# Reading an antibody interface with an ABM domain, one mutation at a time

The target is an ABM domain-containing protein from the Bacteroidota/Chlorobiota group, and the binder is an antibody Fv.

Target sequence: MGKVVFSIRYEVLEDKLEDYFDVIRELKNIIDAEELEDYKVYKVHGKKNQFAELYTFASQEAYDNFDDDPDERVDILMSKLSDLLKPGTSEYLTLKEI

Starting design: VH: QVQLQQPGAELVRPGASVKLSCKASGYFSNFAIINWFKQRPDQGLEWIGRILWGFEATHYNQKFKDKAILTVDRSSSTAYMQLSSLTSEDSAVYYCTRNKELGDPNSALGYWGQGTSVTVSS VL: DVVMTQTPLSLPVSLGDQASISCRSSQTVEEDDGITYLHWYLQKPGQSPKLLIYKVSNRDSGVPDRFSGSGSGTDFTLKISRVEAEDLGVYFCSQSLEDPPTFGGGTKLEIK

The predicted pose of the binder on its target:
């Protein structure tokens, strides 16, 4: 069974980039879930202020059973993240390894 | 315990806009997906679109892309759908739903609001 | 759009009868991983729809075992082994593999 990747791509408000990097750094330090194999954040090459978060699951079953643990610190960081994004620019895809 | 609370009815005039609310009780995962559906009397359900709770990423039925705008206000734990340029054809019951499986747009619809009946009348 | 066709449109029954509702999709709703994204909902009078069966045959929590789902390809069936008064209402099948997710037109289960 192949891996599953949930990807979310967006544009960050230009005057909020430093805050964005601070939030992502903290998220990388604390985000943890049994079903979640990996969490990576990428800059979109050739696109100003655009980034993608990739959540990797070891299988379709792990993805289907993903139980978001309501860690208060993660929730606060995700809320901050939402305020840093340019409205209307967020897009997501669920990708399956072939 | 996930529950979605919708106001029961809205009476609006043609040409106006209305903003329908869907209040989530308890904690909602950032990966929760809220869908919106339209149901006219004695008809099936018609998908309007969905929004990802934590990122406000939206996907719309092409039929509704110029009619509906989906948003989330995380501070009030409320999803919204704004309907614009209302006509009598927009008179319907509107439901918000949450997917059973988090982060999966292909999931069944495990949780349903009670629906808001919108009546567009002169 | 994937068209979901339900038969019959109305199904009058006596309490205790077995009921069978058919759903046909205009194309396969099975993903490459073998999972079929075909679901069943019940809408009782004056209520919102509620999930009964997901992914063809899995009962949602709290759904009695008198409800069962089956099928493959484009042909699916919901069966109620012994109809009770609380089972009355409109049944919908739905697919969620292809956007837009679509519903059948409904089957009204009613007392003769």
């Amino acid at each position: 069974m192949g891996k599953v990747v949930f990807s979310i791509r967006y544009e960050v408000l230009e005057d909020k980039l430093e805050d964005y990097f601070d939030v992502i750094r903290e998220l990388k330090n604390i985000i943890d879930a049994e079903e979640l194999e990996d969490y990576k954040v990428y800059k979109v090459h050739g696109k100003k202020n655009q980034f993608a978060e990739l959540y990797t699951f070891a299988s379709q079953e792990a993805y289907d059973n993903f139980d978001d643990d309501p860690d208060e610190r993660v929730d606060i960081l995700m809320s901050k993240l939402s305020d840093l994004l340019k409205p209307g620019t967020s897009e997501y895809l669920t990708l399956k390894e072939i | 315990q996930v529950q979605l609370q919708q106001p029961g009815a809205e009476l609006v005039r043609p040409g106006a806009s209305v903003k329908l609310s869907c209040k989530a009780s308890g904690y909602f995962s950032n990966f929760a997906i809220i869908n919106w559906f339209k149901q006219r009397p004695d008809q099936g359900l018609e998908w309007i679109g969905r929004i990802l709770w934590g990122f406000e990423a939206t996907h719309y039925n092409q039929k509704f892309k110029d009619k509906a705008i989906l948003t989330v206000d995380r501070s009030s734990s409320t999803a919204y759908m704004q309907l614009s340029s209302l006509t009598s054809e927009d008179s319907a019951v509107y439901y918000c739903t949450r997917n059973k499986e988090l982060g999966d747009p292909n999931s069944a619809l495990g949780y349903w609001g009670q629906g808001t009946s919108v009546t567009v009348s002169s | 759009d994937v068209v979901m066709t339900q038969t019959p449109l109305s199904l009058p029954v006596s309490l205790g009868d077995q009921a069978s509702i058919s759903c046909r999709s205009s194309q396969t709703v099975e993903e490459d991983d073998g999972i079929t994204y075909l679901h069943w909902y019940l809408q009782k009078p004056g209520q919102s729809p509620k999930l009964l069966i997901y992914k063809v045959s899995n009962r949602d929590s709290g759904v009695p075992d008198r409800f069962s789902g089956s099928g493959s390809g484009t042909d699916f069936t919901l069966k109620i082994s012994r109809v009770e008064a609380e089972d009355l209402g409109v049944y919908f099948c739905s697919q969620s593999l292809e956007d837009p997710p679509t519903f059948g037109g409904g089957t009204k289960l009613e007392i003769k």

Binder residues are labelled VH or VL and numbered sequentially along each chain, without a standard antibody scheme. Residues with no chain label belong to the target. All structures and outcomes here are computed, and none has been checked by experiment.

The site combines strand residues such as F6, I8, Y55, F57, Y92 and K96 with helix residues such as Y63, D64, D75 and M78, and a loop that includes F66, D67 and D68. It offers both aromatic surface and acidic side chains. In the starting design, CDR-H1 reaches Y55, F66, P70 and M78, CDR-H2 lies against the strands, CDR-H3 sits by Y63 and D64, and CDR-L1 reaches K96.

Each variant is compared with the working design, the best one so far, which is initially the starting design.

## 1. VH F31→G

VH F31→G is predicted to be severely damaging. In the starting design this CDR-H1 phenylalanine rests against the target's Y55 and F66. Glycine removes the ring and makes the loop more flexible, and the model can no longer place the binder with confidence. The aromatic contact probably helps anchor the complex, so the phenylalanine stays.

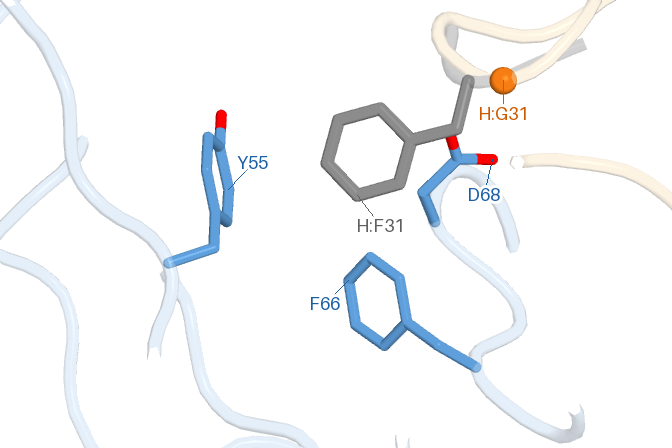
VH F31→G beside target Y55, F66 and D68, with the old side chain in gray, the new one in orange and target residues in blue. Throughout, dashed lines are the polar contacts of just the one model drawn; a bond that most other predictions lack is treated as absent in the text.

## 2. VH L102→F

With VH L102→F, the prediction is essentially unchanged. The CDR-H3 leucine only grazes target Y63, F66 and D68, and phenylalanine likewise just brushes Y63 and F66. Elsewhere, VH Y27 gains contact with D69. The larger ring seems to fit without burying much more surface, and the working design keeps leucine.

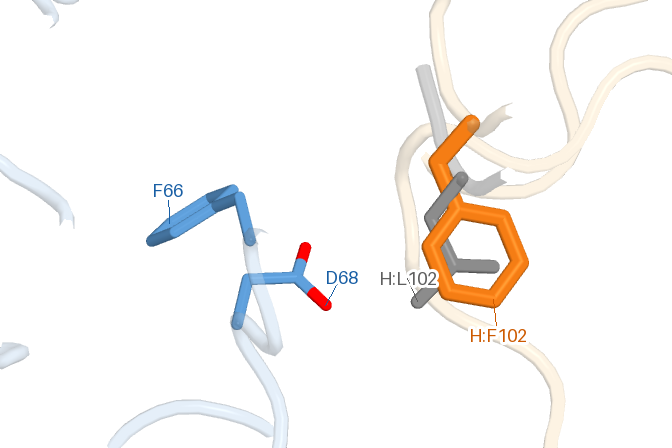
VH L102→F with target F66 and D68.

## 3. VH E101→Y

VH E101→Y comes out ahead in the prediction. The original CDR-H3 glutamate puts a negative charge close to the target's D64. Tyrosine is neutral and lies against that aspartate, while VH P105 gains contact with Y92. Trading repulsion for packing is the likely benefit, although this variant cannot separate the two effects. The mutation enters the working design.

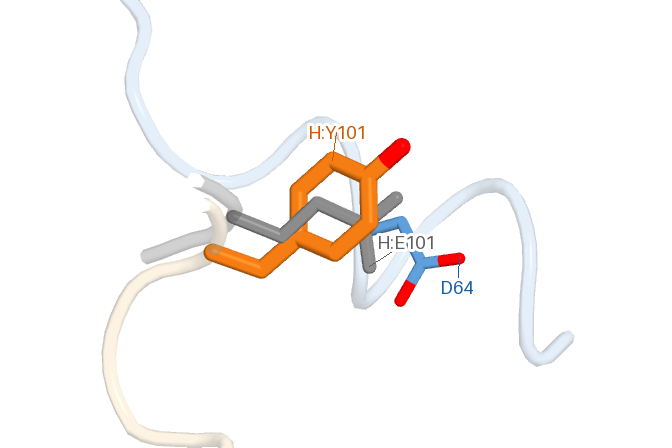
VH E101→Y next to target D64.

## 4. VL E31→D

VL E31→D is predicted to be tolerated, with no clear gain or loss. Neither the glutamate nor the shorter aspartate makes a consistent contact with the target from this CDR-L1 position. A neutral result is unsurprising when the charge is preserved and no contact is at stake. Glutamate is retained.

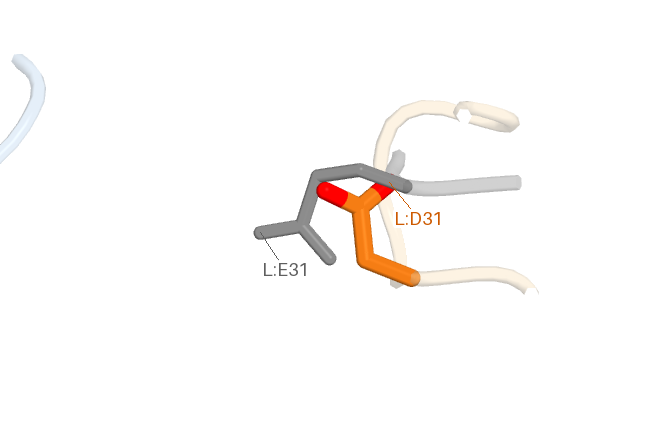
VL E31→D, with no target residue close enough to be drawn.

## 5. VH L52→E

VH L52→E makes a far poorer predicted binder. This CDR-H2 leucine lies against Y92 on the target's strands, and with glutamate the model finds no reliable binding arrangement. Burying a carboxylate without a partner means giving up its water for little in return, so the loss of nonpolar packing may come with an added penalty. The mutation is dropped.

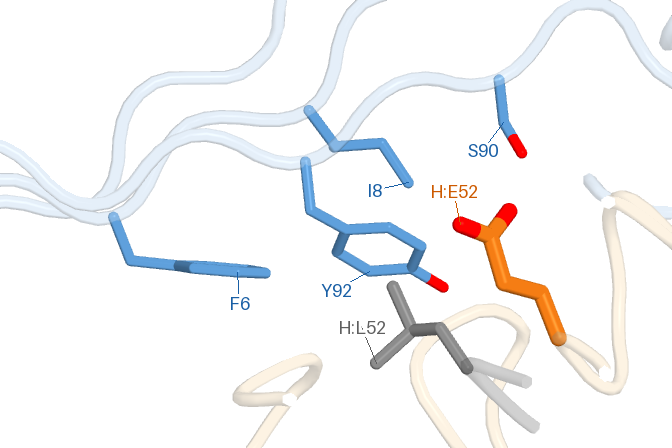
VH L52→E among target F6, I8, S90 and Y92.

## 6. VH F28→I

The prediction puts VH F28→I ahead of the working design. Neither side chain at this CDR-H1 position keeps a steady hold on the target, so direct contacts do not explain the gain. A β-branched isoleucine might alter the shape of the loop, but that is conjecture. The working design now carries VH I28 along with VH Y101.

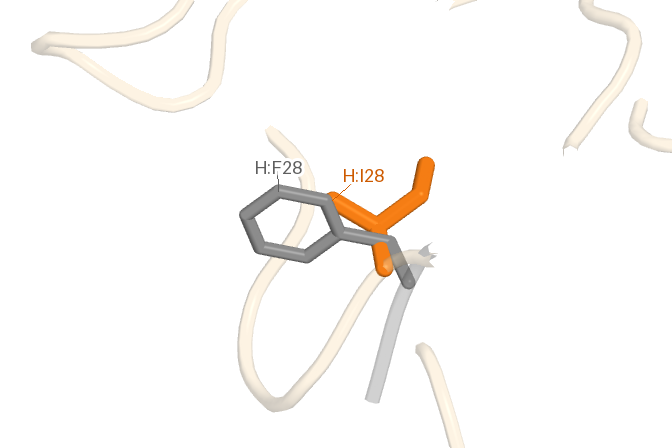
VH F28→I, with no target residue near enough to appear.

## 7. VH H59→I

VH H59→I comes out behind in the prediction. The CDR-H2 histidine leans on target Y92, whereas isoleucine makes no lasting contact. A flat ring may meet the tyrosine in a way that a branched aliphatic group cannot, in which case greater hydrophobicity is no substitute for shape. Histidine stays.

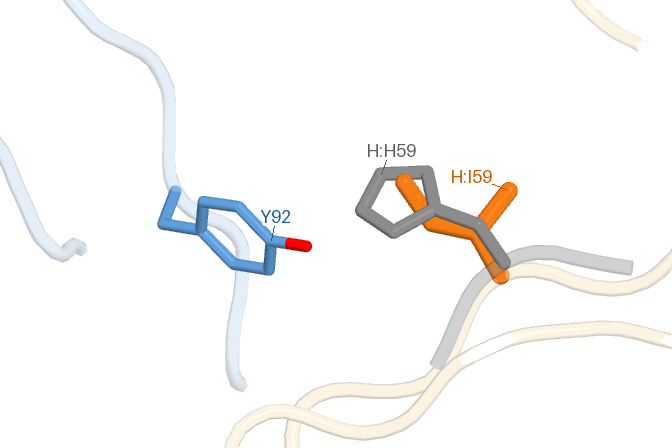
VH H59→I beside target Y92.

## 8. VH F55→Y

VH F55→Y is predicted to bind about as well as the working design. The CDR-H2 phenylalanine contacts target I8, Y10 and L81, with a backbone hydrogen bond to S90. Tyrosine keeps I8, Y10 and the backbone bond, exchanges L81 for E53 and M78, and adds hydrogen bonds to the target's E53 and Y55.

Elsewhere, VH G54 loses its backbone hydrogen bond to S82. The salt bridges that the working design now makes from VL E31 to K96 and from VL K55 to D64 also disappear. Gains and losses may simply cancel, and phenylalanine is kept.

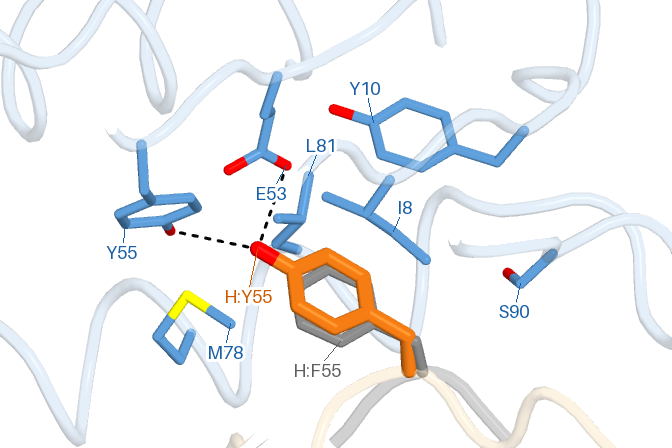
VH F55→Y with target I8, Y10, E53, Y55, M78, L81 and S90.

## 9. VH S29→R

VH S29→R is a poorer predicted binder. The CDR-H1 serine only skims target D68. Arginine reaches D67, P70 and D75 and forms salt bridges with both aspartates, so the contacts alone do not account for the setback. Exposed salt bridges often repay little of the cost of desolvating and ordering a long side chain, which may apply here. Serine remains.

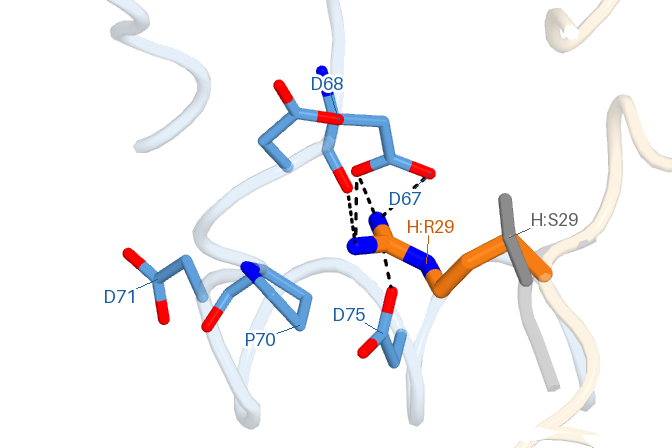
VH S29→R near target D67, D68, P70, D71 and D75.

## 10. VH L52→G

VH L52→G falls far behind in the prediction. Glycine hardly reaches target Y92, where leucine made a firm contact. VH F55 now touches Y92, but VH H59 and VH P105 lose contact with it, and VH R50 loses its hydrogen bond to it.

Since glycine brings no charge, charge burial cannot be the whole explanation for this position's sensitivity. The leucine itself appears to support the packing around Y92, and it is retained.

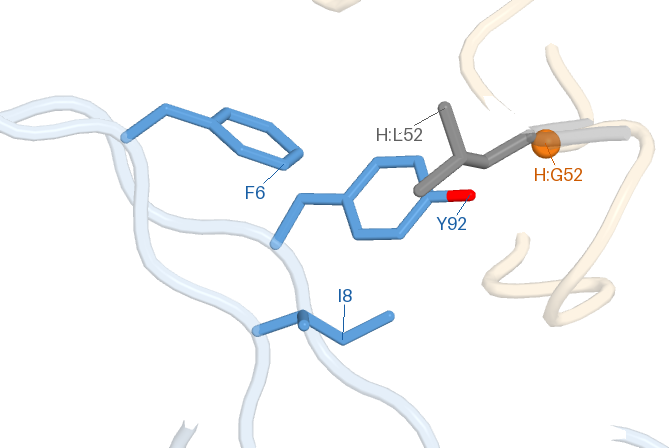
VH L52→G with target F6, I8 and Y92.

## 11. VH G103→F

VH G103→F is predicted to be strongly advantageous. The CDR-H3 glycine offers only a backbone hydrogen bond to target Y63. Phenylalanine gives up that bond and settles among F6, F57, Y63 and F66, while VH Y27 gains contact with D68.

There are losses too: VH F31 leaves F66, VH I33 leaves Y92, and VH R50 no longer hydrogen-bonds to Y92. Filling an aromatic pocket with a complementary ring apparently outweighs them. VH F103 joins VH I28 and VH Y101 in the working design.

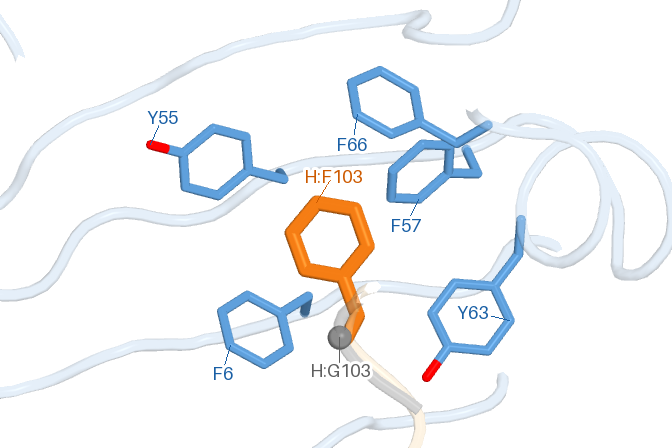
VH G103→F among target F6, Y55, F57, Y63 and F66.

## 12. VH F103→E

VH F103→E gives a much poorer predicted binder. Glutamate still touches target F6, Y63 and F66 and restores the backbone hydrogen bond to Y63, but it does not reach F57. VH F31 picks up F66 and D68, and VH I33 returns to Y92. Meanwhile VH Y27 loses D68, VH F55 loses L85 and VH R74 loses S82.

Together with the glycine comparison, this suggests that the pocket needs nonpolar bulk and that a charged group touching the same walls is a poor replacement. Phenylalanine stays.

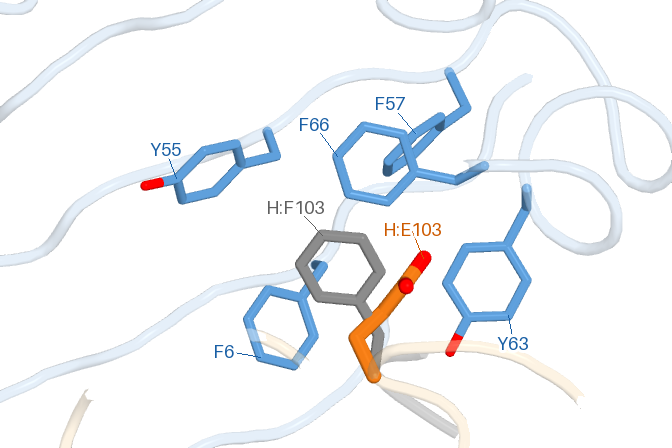
VH F103→E among target F6, Y55, F57, Y63 and F66.

## 13. VH A57→Y

The prediction finds VH A57→Y highly damaging. The small CDR-H2 alanine fits against target S90 and Y92, and tyrosine touches both as well as E91. VH F103 gains a backbone hydrogen bond to Y63, but VH H59 comes off Y92 and VH Y27 comes off D68. The bulky ring probably crowds a close fit against the strand and displaces its neighbors. Alanine is kept.

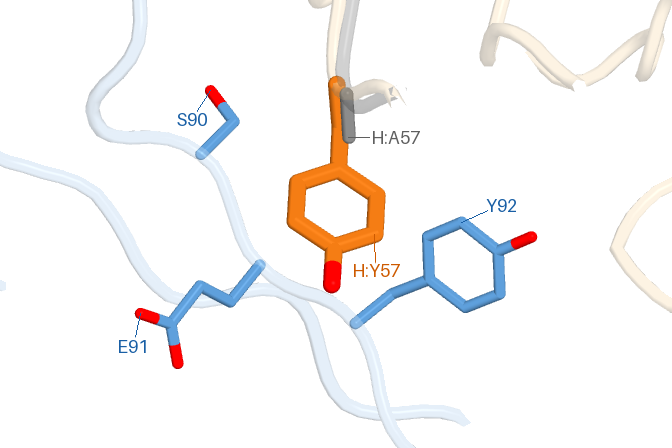
VH A57→Y against target S90, E91 and Y92.

## 14. VH L52→N

VH L52→N also comes out far behind in the prediction. Asparagine is close to leucine in size, yet makes only glancing contact with target Y92. VH F55 loses L85. New contacts from VH F31 to F66 and VL E31 to K96, and a hydrogen bond from VH R50 to Y92, do not compensate.

Charged, minimal and neutral polar replacements all fare badly here. The common factor appears to be the loss of a hydrophobic side chain against Y92, and leucine again stays.

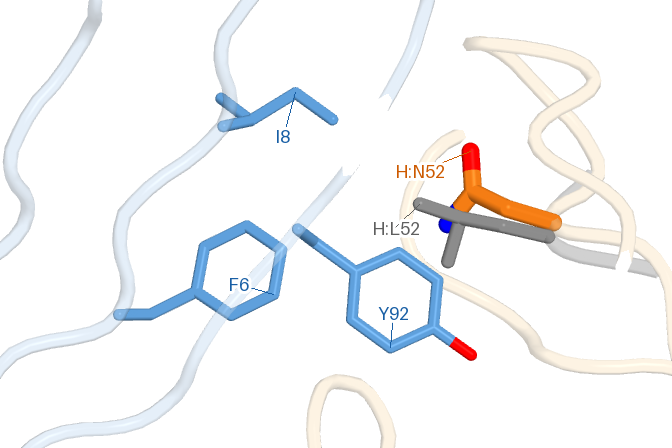
VH L52→N with target F6, I8 and Y92.

## 15. VH P105→W

With VH P105→W, predicted binding is much poorer. Both the CDR-H3 proline and the tryptophan contact target Y92. VH F31 regains F66 and VH R50 regains its hydrogen bond to Y92, while VH F55 loses L85 and VH R74 loses S82.

These shifts do not clearly explain so large a drop. Proline may hold the loop in a useful shape, or tryptophan may be too big for the space. The mutation is not carried forward.

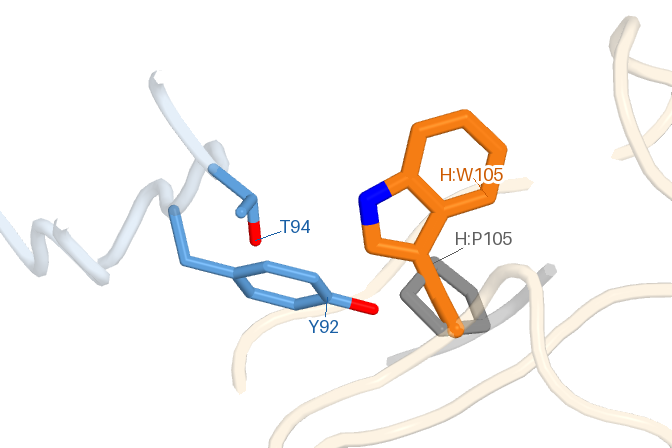
VH P105→W near target Y92 and T94.

## 16. VH L102→G

VH L102→G is predicted to be damaging. In the current working design, leucine sits against target F66 and D68, whereas glycine only grazes D67. VH Y27 also loses D68. Hydrogen bonds appear from VH S29 to D67, VH R50 to Y92 and the VH F103 backbone to Y63, but they do not make up the difference.

Phenylalanine was tolerated in an earlier background, so the position seems to want hydrophobic bulk without demanding one exact shape. Leucine is retained.

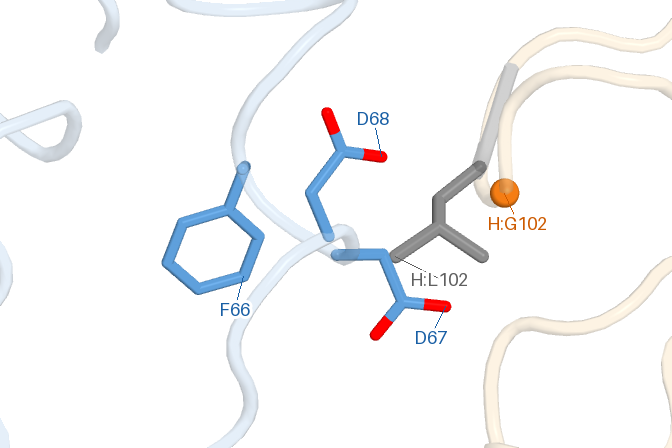
VH L102→G beside target F66, D67 and D68.

## 17. VL E31→D

Tried in the current background, VL E31→D again leaves the prediction about level. This time glutamate forms a salt bridge with target K96, which the shorter aspartate scarcely reaches. VL Y37 also loses its hydrogen bond to K96. These particular polar contacts therefore seem to contribute little. The working design keeps glutamate.

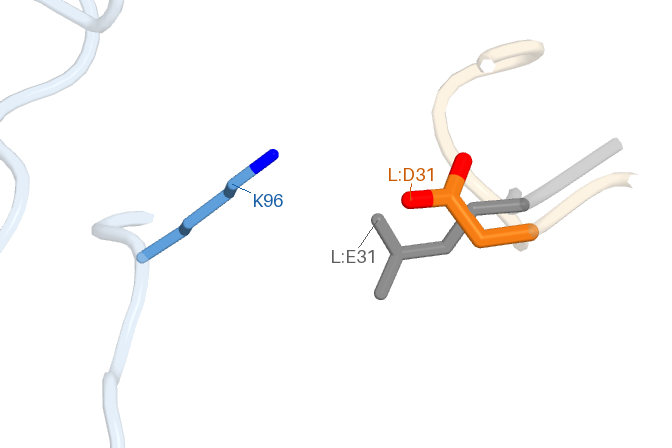
VL E31→D next to target K96.

## 18. VH D104→G

VH D104→G is predicted to be very damaging. The CDR-H3 aspartate rests against target Y63, though its charge lies near D64. Glycine removes that charge but keeps only a faint contact with Y63. VH Y27 loses D68, and VL E31 gains packing against K96.

The lost packing, or extra flexibility beside VH F103, probably costs more than relieving the repulsion saves. Aspartate stays.

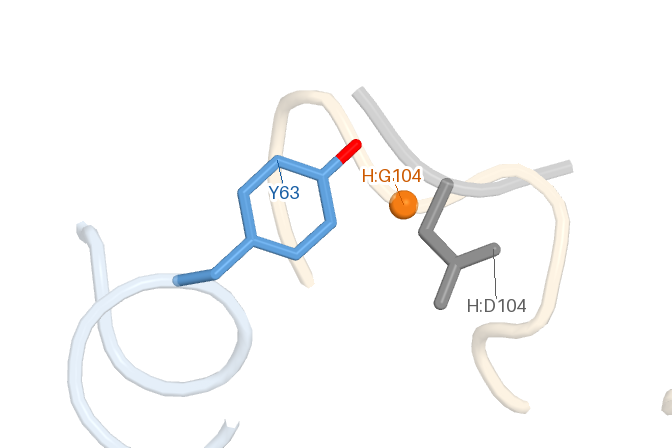
VH D104→G beside target Y63.

## The resulting design

The best design overall comes from variant 11 and carries VH F28→I + VH E101→Y + VH G103→F. It is a far better predicted binder than the starting design, and its interface is modelled with confidence.

Final design: VH: QVQLQQPGAELVRPGASVKLSCKASGYISNFAIINWFKQRPDQGLEWIGRILWGFEATHYNQKFKDKAILTVDRSSSTAYMQLSSLTSEDSAVYYCTRNKYLFDPNSALGYWGQGTSVTVSS VL: DVVMTQTPLSLPVSLGDQASISCRSSQTVEEDDGITYLHWYLQKPGQSPKLLIYKVSNRDSGVPDRFSGSGSGTDFTLKISRVEAEDLGVYFCSQSLEDPPTFGGGTKLEIK

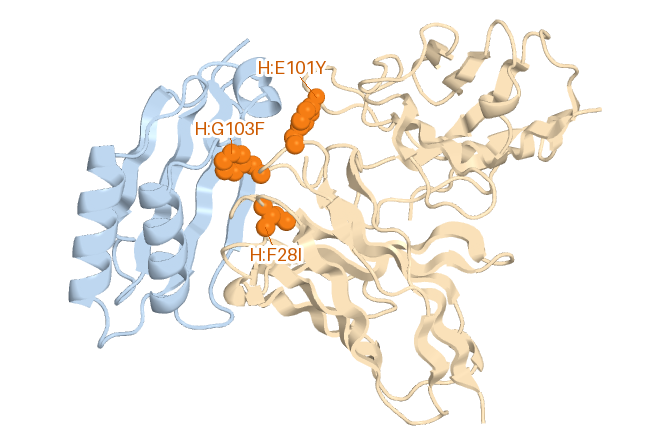
The whole final complex, with the target in pale blue, the binder in pale orange and side chains that differ from the start as orange spheres.

## What this target wants

The predictions favor a binder built around nonpolar contacts. An aromatic ring at VH 103 fills the pocket formed by target F6, F57, Y63 and F66, and VH F31 lies against the target's Y55 and M78. Around Y92, the preferred arrangement is a hydrophobic VH L52, a small VH A57, the ring of VH H59 and the compact VH P105. VH 55 accepts phenylalanine or tyrosine against I8 and Y10.

Along CDR-H3, the predictions prefer neutral tyrosine to glutamate at VH 101 beside D64, hydrophobic bulk at VH 102, and aspartate over glycine at VH 104 against Y63. They also favor isoleucine at VH 28, for reasons the contacts do not reveal. VL 31 accepts either acidic residue.

They argue against polar or charged replacements at VH 52, an acid in the aromatic pocket, glycine in place of packing side chains, and large rings at VH 57 or VH 105. Extra hydrogen bonds at VH 55 and salt bridges at VH 29 bring no predicted gain, so well-fitted nonpolar packing is the better guide at this site.